User: The target is the bacterial addiction module toxin RelE: MVRIFVQTLSYMKLLDEKNITGLQEMIEDIILKNPHAGDVIPGLGGLRKLRVADPNRKKGKRGGLRILYLDVPKRELIYLIYLYGKDESENISNDVKKRIFTLVKAIKGE

The starting antibody Fv is: VH: QVQLQQSGPELVRPGVSVKISCKGSGYNIKKHYMHWVKQSHAESLEWIGVISFFEDFINYNQKFKDKATMTVDISSSTAYLELARLTSEDSAIYYCARSPIYDAYFDYWGQGTLVTVSS VL: DIVMTQTPKFLLVSAGDKVTITCKASQSVNYQLTWYQQKPGQSPKLLIYYASRRAAGVPDRFTGSGYGTDFTFTISTVQAEDLAVYFCQQTFDIPMTFGGGTKVEIK

In silico complex, binder last:
């Protein structure tokens, strides 16, 4: 299976803010082995949410990370769209959903 | 017919500020980001930053954080770059360039605005 | 910042020659590597994105390849109109950085 990963500017900014060594490689490995590893988020055009452990998690810290991504198999692309911590929210806000949906529609040419 | 039309050349003295404009037409500005790029000479391109017309998204190259201010006017589809306290090192051609909101490659560029700082 | 080292700085070639330009990143940028062409007196023009994907309207003689840190841009049969400076740019991490450019001249 062939896929190219593309970090959107929103994801890139969020990834930089987390400053977690090795995180990107881990995420790509999981998704490349199974592009359907993340659960589809209803109403967001096929966007998936992947739950991963924080590789730099300090002892005693709770939480993991959530990766929002879109698999576009016809173009052999996987877009990495959003990133947040479990302790920030289990679900994303409606305002963030609207912004992400605009991005998903742009990716799909809608 | 995507078009990015920049304001004309600027000849200014050291210490003043300039504000460069970039008007976009022929495309949906809600599906694109605007970037600014400095070209000091033929083989020197530097990314200044990115700004959105429709969401609260802005990011600067740290090198330009205290030099450059990016703003947008949605109603006129115009992006602005303001350069503060100009020195001879700021003499360059400044480009606006758009990217899709899902990528960071620049598929259209403005014609460039020459800024010349002279004593 | 990710440093993009572009070689060679200058090429003087004949029409019909193959041109090869390389771009090396100081750390992995995966596939987020872009190539631009800037003809004399013009703005840069997008040729290649995602390392190997040609932009709309770009002739087949322009190709790109690579992954990670090592990238190659090729003009298979150079034409007089290809006289330009060519730049790579990484778009993997902020700040997005450019290579130093390669000036291609046709004798």
């Amino acid at each position: 299976m062939v896929r190219i990963f593309v970090q959107t500017l929103s994801y890139m900014k969020l990834l930089d803010e987390k400053n977690i060594t090795g995180l990107q490689e881990m995420i790509e490995d999981i998704i490349l082995k199974n592009p359907h590893a993340g659960d589809v988020i209803p109403g967001l055009g096929g966007l998936r949410k992947l739950r991963v452990a924080d590789p730099n998690r300090k002892k005693g810290k709770r939480g993991g990370l959530r990766i929002l991504y879109l698999d576009v198999p016809k173009r052999e692309l996987i877009y990495l769209i959003y990133l947040y911590g479990k302790d920030e929210s289990e679900n994303i806000s409606n305002d963030v959903k609207k912004r992400i949906f605009t991005l998903v529609k742009a990716i799909k040419g809608e | 017919q995507v078009q990015l039309q920049q304001s004309g050349p600027e000849l200014v003295r050291p210490g003043v500020s300039v504000k460069i404009s970039c008007k976009g037409s022929g495309y949906n500005i809600k599906k694109h980001y605007m970037h600014w790029v400095k070209q000091s000479h033929a083989e020197s391109l530097e990314w200044i930053g990115v700004i959105s017309f429709f969401e609260d998204f802005i990011n600067y190259n740290q090198k330009f954080k205290d030099k450059a201010t990016m703003t947008v006017d949605i109603s006129s589809s115009t992006a602005y770059l303001e350069l503060a306290r100009l020195t001879s090192e700021d003499s360059a051609i400044y480009y606006c360039a758009r990217s899709p909101i899902y990528d960071a490659y620049f598929d259209y560029w403005g014609q460039g605005t020459l800024v010349t700082v002279s004593s | 910042d990710i440093v993009m080292t572009q070689t060679p700085k200058f090429l003087l070639v004949s029409a019909g020659d193959k041109v090869t330009i390389t771009c090396k990143a100081s750390q992995s940028v995966n596939y987020q590597l872009t190539w631009y062409q800037q003809k004399p007196g013009q703005s840069p023009k997008l040729l290649i994105y995602y390392a190997s994907r040609r932009a709309a309207g770009v002739p087949d003689r322009f190709t790109g390849s690579g992954y990670g840190t090592d990238f190659t841009f090729t003009i298979s049969t150079v034409q007089a109109e290809d006289l330009a400076v060519y730049f790579c740019q990484q778009t993997f991490d902020i700040p997005m950085t450019f290579g130093g450019g390669t000036k291609v001249e046709i004798k």

Where does it sit?

Model: Across RelE's N-terminal strand and nearby helices. Numbering is sequential along each chain; H: and L: mark heavy and light residues, and target residues have no prefix. The heavy loops cover L9 and the helix bearing R99 and A106, while the light loops meet I4, V6, Q7, M12 and L77. All structures and outcomes here are computed, and none is confirmed by experiment.

User: What does H:Y102D do?

Model: H:Y102, in CDR-H3, rests against Y79, A106 and I107. Predicted affinity decreases sharply, and the mutant cannot be placed reliably. A short, charged side chain probably suits this largely nonpolar patch poorly.

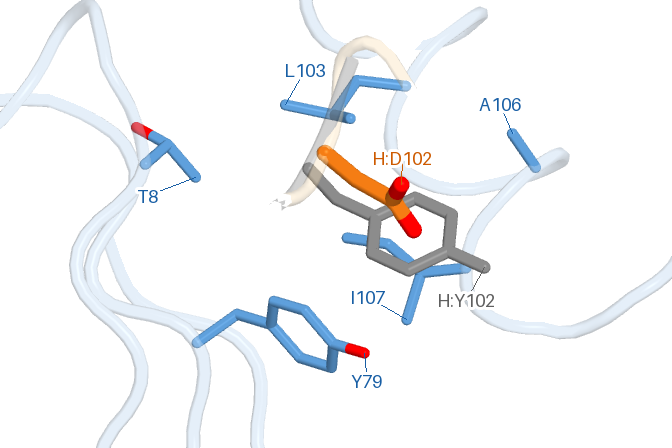
H:Y102D near Y79, A106 and I107, with the old side chain gray, the new one orange and target residues blue. In every panel, a dashed line is a polar contact in that particular model; a bond that most other predictions lack is treated as absent in the text.

User: And H:F57L + L:I94L?

Model: H:F57 in CDR-H2 touches L9, and L:I94 in CDR-L3 touches M12. The pair increases predicted affinity and becomes the parent, the design that further replacements build on. H:L57 keeps L9, while L:L94 reaches K13 as well as M12, though H:A104 and L:M96 each lose a contact. Leucine may fit this helix better, but neither replacement can be credited alone.

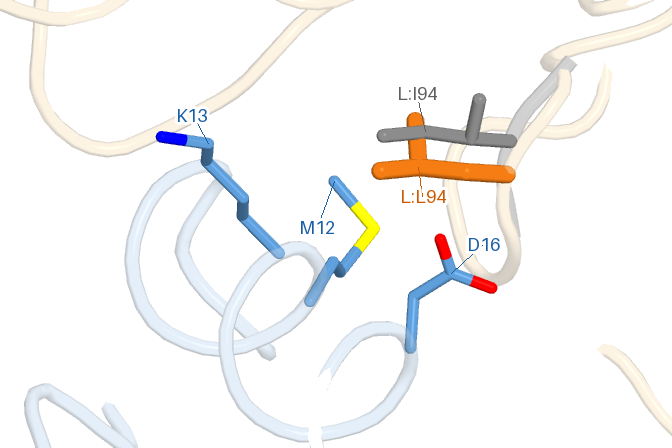
L:I94L beside M12, K13 and D16.

User: What about H:L57I?

Model: H:L57 lies against L9. With the isomer, predicted affinity decreases. H:I57 leaves L9 and only grazes S10, so branching nearer the backbone may fit less well in this parent.

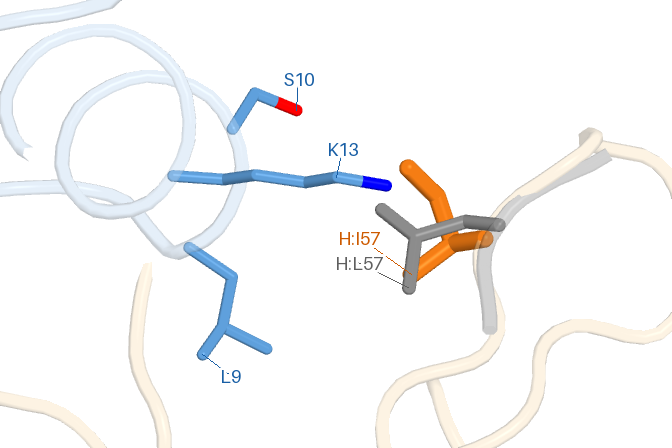
H:L57I with L9, S10 and K13.

User: Next door, H:I58V?

Model: H:I58 only brushes K13. Predicted affinity decreases, although valine brushes it too. The contacts don't explain the difference.

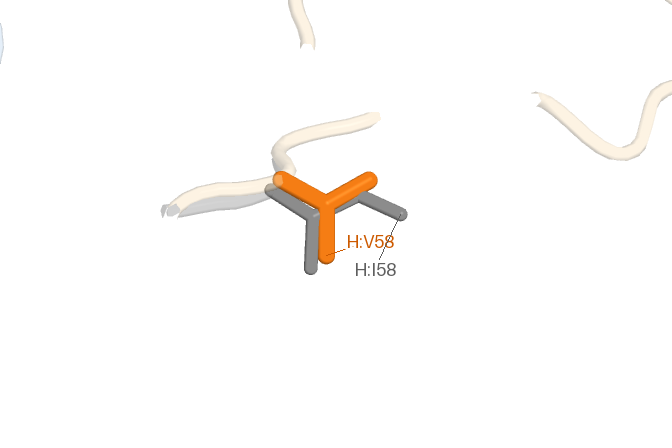
H:I58V, with no target residue close enough to draw.

User: How does L:F92I fare?

Model: L:F92, in CDR-L3, touches Q7 and Q24, and its backbone hydrogen-bonds to Q7. There is a large decrease in predicted affinity. Isoleucine still touches Q7 but loses Q24 and the hydrogen bond, and L:R53 slips off L77. It may be too short to span this polar area.

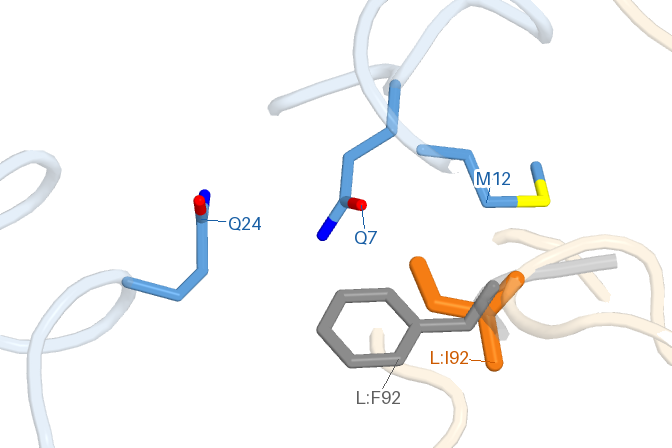
L:F92I among Q7, M12 and Q24.

User: And H:Y33H?

Model: H:Y33, in CDR-H1, sits against L9. Predicted affinity increases, making this mutant the parent. Histidine holds L9, while H:F54 gains R99 and T102 and H:E55 hydrogen-bonds to S10. H:V50 loses L9, and L:Q32 loses V6 and its bond to Q7. The smaller ring perhaps lets CDR-H2 settle closer.

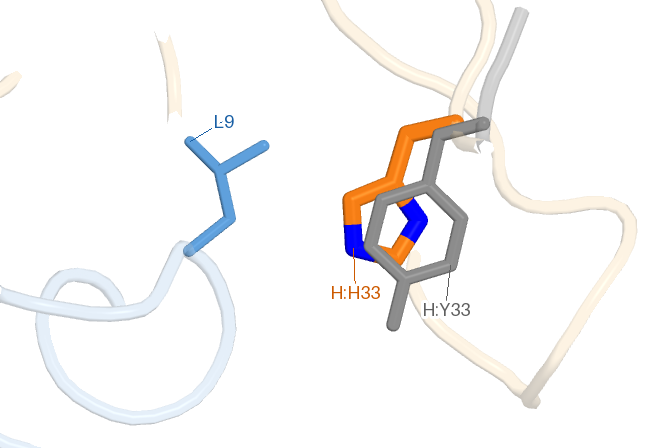
H:Y33H next to L9.

User: What happens with H:I58P + L:Y50N?

Model: The backbone of H:I58 now hydrogen-bonds to K13, and L:Y50 in CDR-L2 covers I4, V6 and L77. Predicted affinity decreases steeply. Proline makes no lasting contact, asparagine only skims those three residues, and the H:E55 bond to S10 goes, despite a few gains elsewhere. A constrained backbone or an uncovered hydrophobic patch could be responsible.

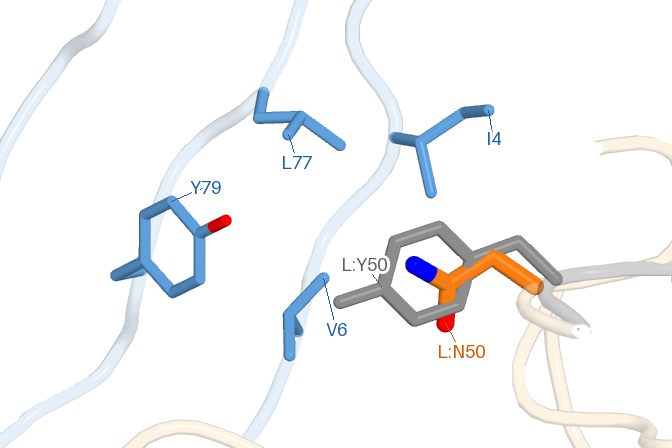
L:Y50N facing I4, V6, L77 and Y79.

User: What of H:L57I + L:Y31R?

Model: H:L57 touches L9, and L:Y31 in CDR-L1 touches I4. The decrease in predicted affinity is large, and no trustworthy arrangement of the complex emerges. Arginine may be a poor partner for nonpolar I4, but its effect can't be separated from the isoleucine's.

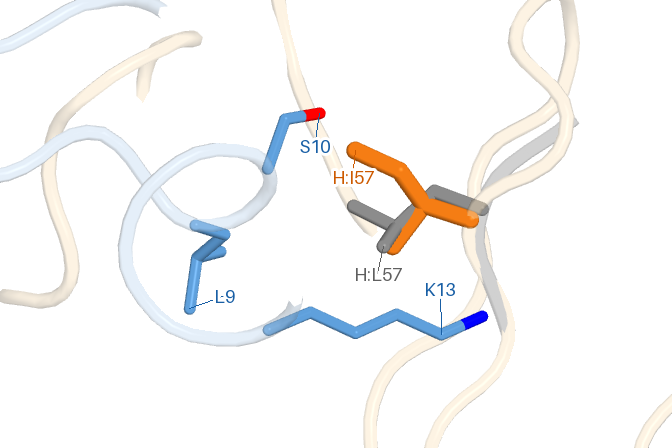
H:L57I near L9, S10 and K13, with the mutant laid onto the parent's pose.

User: And H:A104L + L:F92R?

Model: H:A104, in CDR-H3, touches L9; L:F92 touches Q24 and bonds through its backbone to Q7. Together they increase predicted affinity, and both carry forward. H:L104 reaches M12, and L:R92 forms a salt bridge with E28. H:E55 also pairs with R99, H:V50 regains L9 and H:L57 adds S10. Extra nonpolar bulk and a complementary charge are both plausible contributors.

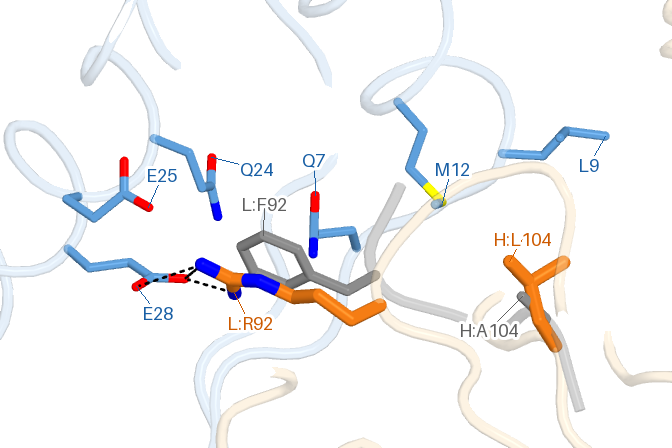
L:F92R + H:A104L around Q7, L9, M12 and E28.

User: What does H:Y102L do?

Model: H:Y102 still lies on Y79, A106 and I107. Predicted affinity decreases greatly. Leucine keeps all three and adds L103, but H:I101 loses A106 and H:L57 loses S10. Hydrophobicity alone seems insufficient; tyrosine's reach or polar tip may matter.

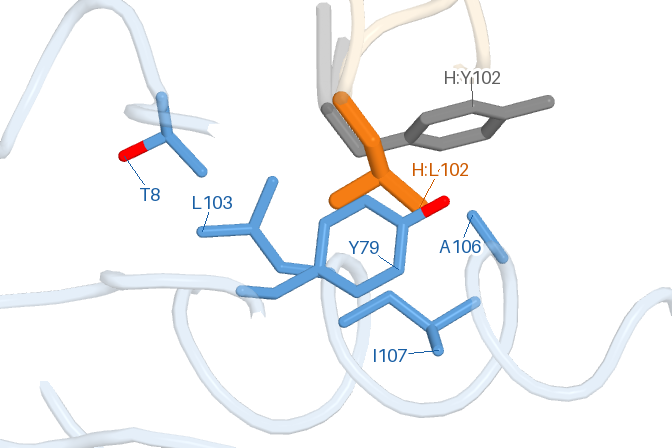
H:Y102L against Y79, L103, A106 and I107.

User: How about H:F54Y + L:R92T?

Model: H:F54 leans on R99, T102 and L103, and L:R92 pairs with E28. This mutant's predicted affinity decreases. H:Y54 keeps its neighbors and adds a hydrogen bond to the R99 backbone, but L:T92 has only faint contact with Q7 and M12. The lost salt bridge is the likelier cause, though it isn't isolated.

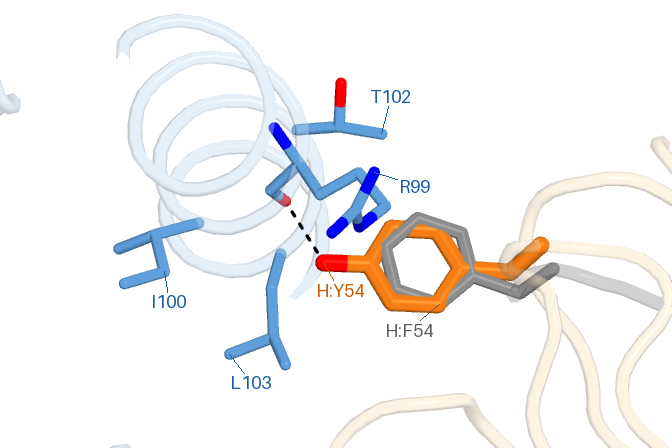
H:F54Y alongside R99, T102 and L103.

User: And H:L57I on the current parent?

Model: H:L57 now spans L9, S10 and K13. Predicted affinity is essentially unchanged, and the parent stays. Isoleucine retains all three, though the H:E55 salt bridge to R99 disappears. Its earlier cost apparently depended on the surroundings.

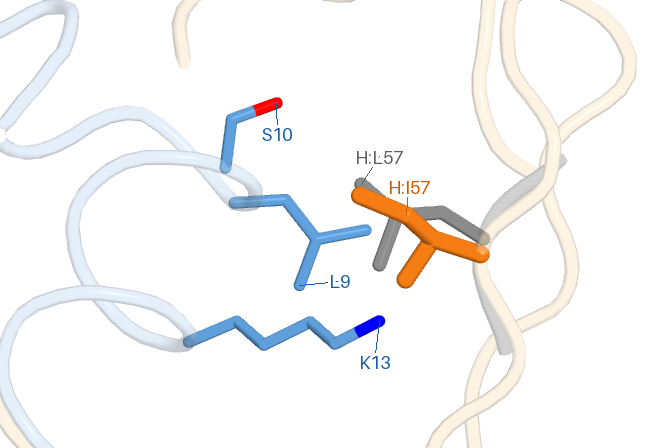
H:L57I beside L9, S10 and K13.

User: What about H:F54H + L:Y50S?

Model: H:F54 covers R99, T102 and L103, and L:Y50 covers I4, V6 and L77. A sharp decrease in predicted affinity follows. Histidine loses steady contact, and serine merely grazes I4 and V6. Gains elsewhere, including a salt bridge from L:R92 to E25, don't compensate. Both replacements remove nonpolar surface, so either may be costly.

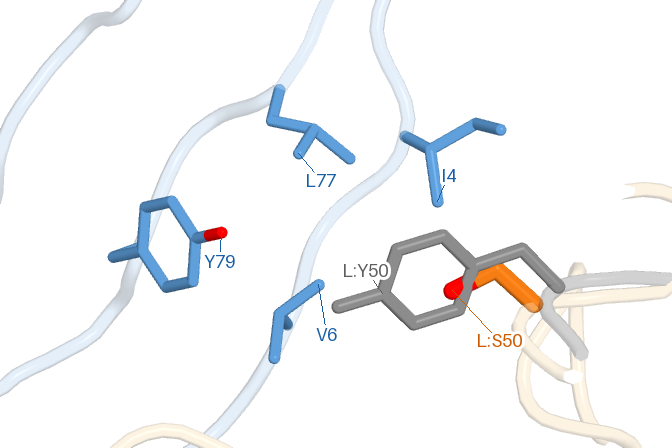
L:Y50S opposite I4, V6, L77 and Y79.

User: And H:K31L + H:Y102K?

Model: H:K31 in CDR-H1 just brushes E110, while H:Y102 sits on Y79, A106 and I107. Predicted affinity holds about level, so neither is kept. H:L31 grazes T102. H:K102 touches Y79 and I107 and forms a salt bridge with E110, though it nears the like-charged R75, and H:D103 nears E110. Lysine's length and charged tip may stand in for tyrosine, unless H:K31L masks a loss.

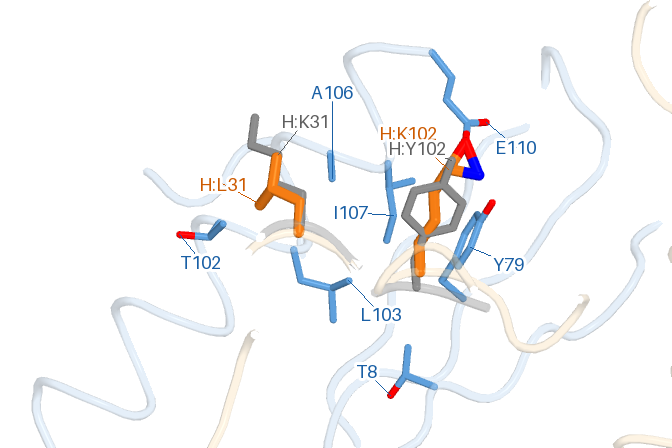
H:Y102K + H:K31L near Y79, T102, I107 and E110.

User: What does H:L57Y give?

Model: H:L57 contacts L9, S10 and K13. Predicted affinity hardly moves, and leucine stays. Tyrosine keeps L9 and K13, suggesting room for a ring but no benefit from one.

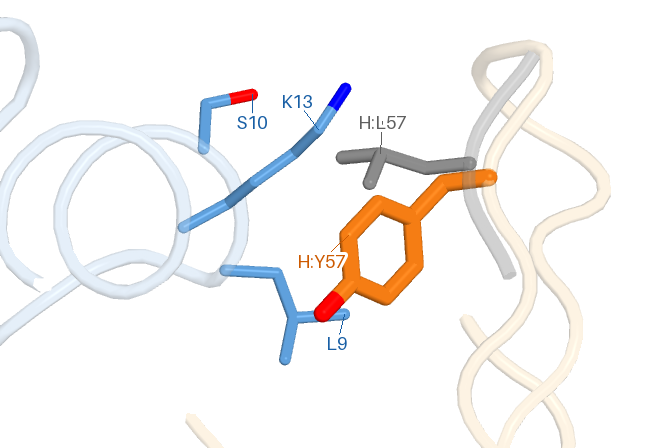
H:L57Y by L9, S10 and K13.

User: And L:D93S?

Model: L:D93, in CDR-L3, has only slight contact with M12. There is no real change in predicted affinity, and the parent stands. Serine is just as marginal, so the charge probably matters little here.

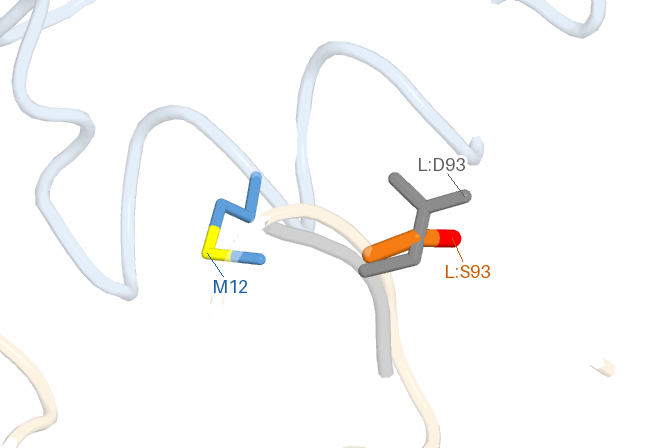
L:D93S near M12.

User: How does L:Q32G + L:R92Y fare?

Model: L:Q32 in CDR-L1 skims F5, V6 and Q7, and L:R92 pairs with E28. For this pair, predicted affinity decreases. Glycine loses touch with the target, while tyrosine hydrogen-bonds to E28 and, through its backbone, to Q7. A neutral bond may not replace the salt bridge, or glycine may loosen its loop.

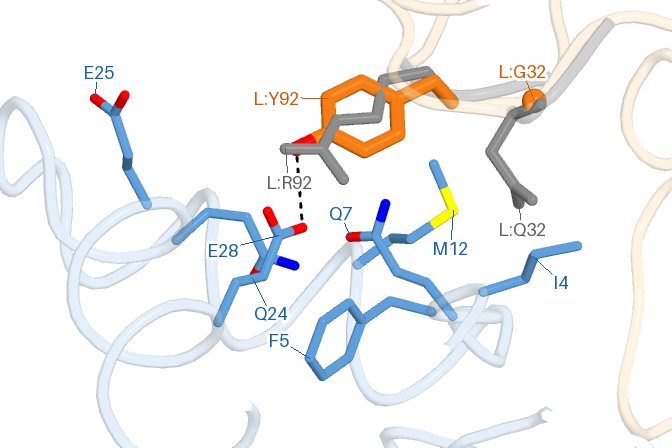
L:R92Y + L:Q32G around F5, Q7 and E28.

User: What about L:P95Q?

Model: L:P95, in CDR-L3, has no stable contact with RelE. Predicted affinity increases, and the replacement is kept. Glutamine stays off the target too, but L:L94 gains K13 and D16 and H:N59 gains K13, while L:N30 loses its hydrogen bond to E28. Removing proline may let the loop settle against the helix.

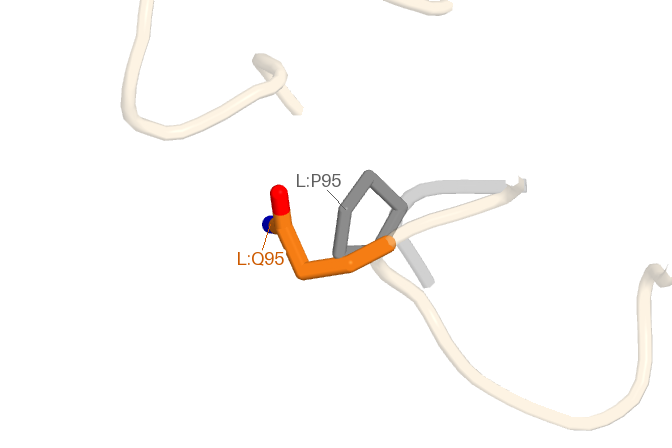
L:P95Q, with no target residue near enough to show.

User: Which design is best overall?

Model: That last mutant, carrying H:Y33H + H:F57L + H:A104L + L:F92R + L:I94L + L:P95Q. Its predicted affinity is far above the start's, and its interface is modelled with confidence.

Its sequence is: VH: QVQLQQSGPELVRPGVSVKISCKGSGYNIKKHHMHWVKQSHAESLEWIGVISFFEDLINYNQKFKDKATMTVDISSSTAYLELARLTSEDSAIYYCARSPIYDLYFDYWGQGTLVTVSS VL: DIVMTQTPKFLLVSAGDKVTITCKASQSVNYQLTWYQQKPGQSPKLLIYYASRRAAGVPDRFTGSGYGTDFTFTISTVQAEDLAVYFCQQTRDLQMTFGGGTKVEIK

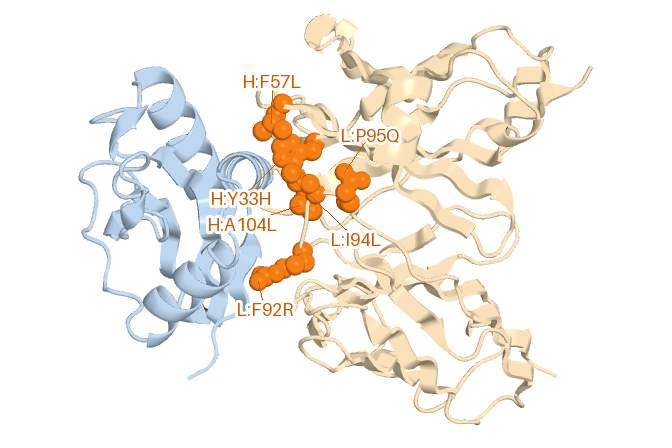
The whole final complex, with RelE pale blue, the antibody pale orange and side chains that differ from the start as orange spheres.

User: So what does this target want from a binder?

Model: The predictions favor broad cover of its nonpolar patches: tyrosine at H:102 over Y79, A106 and I107, and aromatic rings at L:50 over I4, V6 and L77, at L:31 on I4, and at H:54 against R99, T102 and L103. Evidence for the last three comes only from paired replacements.

Along the helix from L9 to D16, they favor histidine over tyrosine at H:33 and, again from pairs, leucines at H:104 and L:94. H:57 ultimately accepts leucine, isoleucine or tyrosine. Just off the interface, glutamine is preferred to proline at L:95, and isoleucine to valine at H:58. Complementary charges complete the site, with L:R92 facing E28 and H:E55 facing R99.

They disfavor aspartate or leucine at H:102, short branched side chains at L:92, and combinations that put small polar residues at L:50. Keeping a side chain hydrophobic is not enough by itself: its length and shape appear to matter too.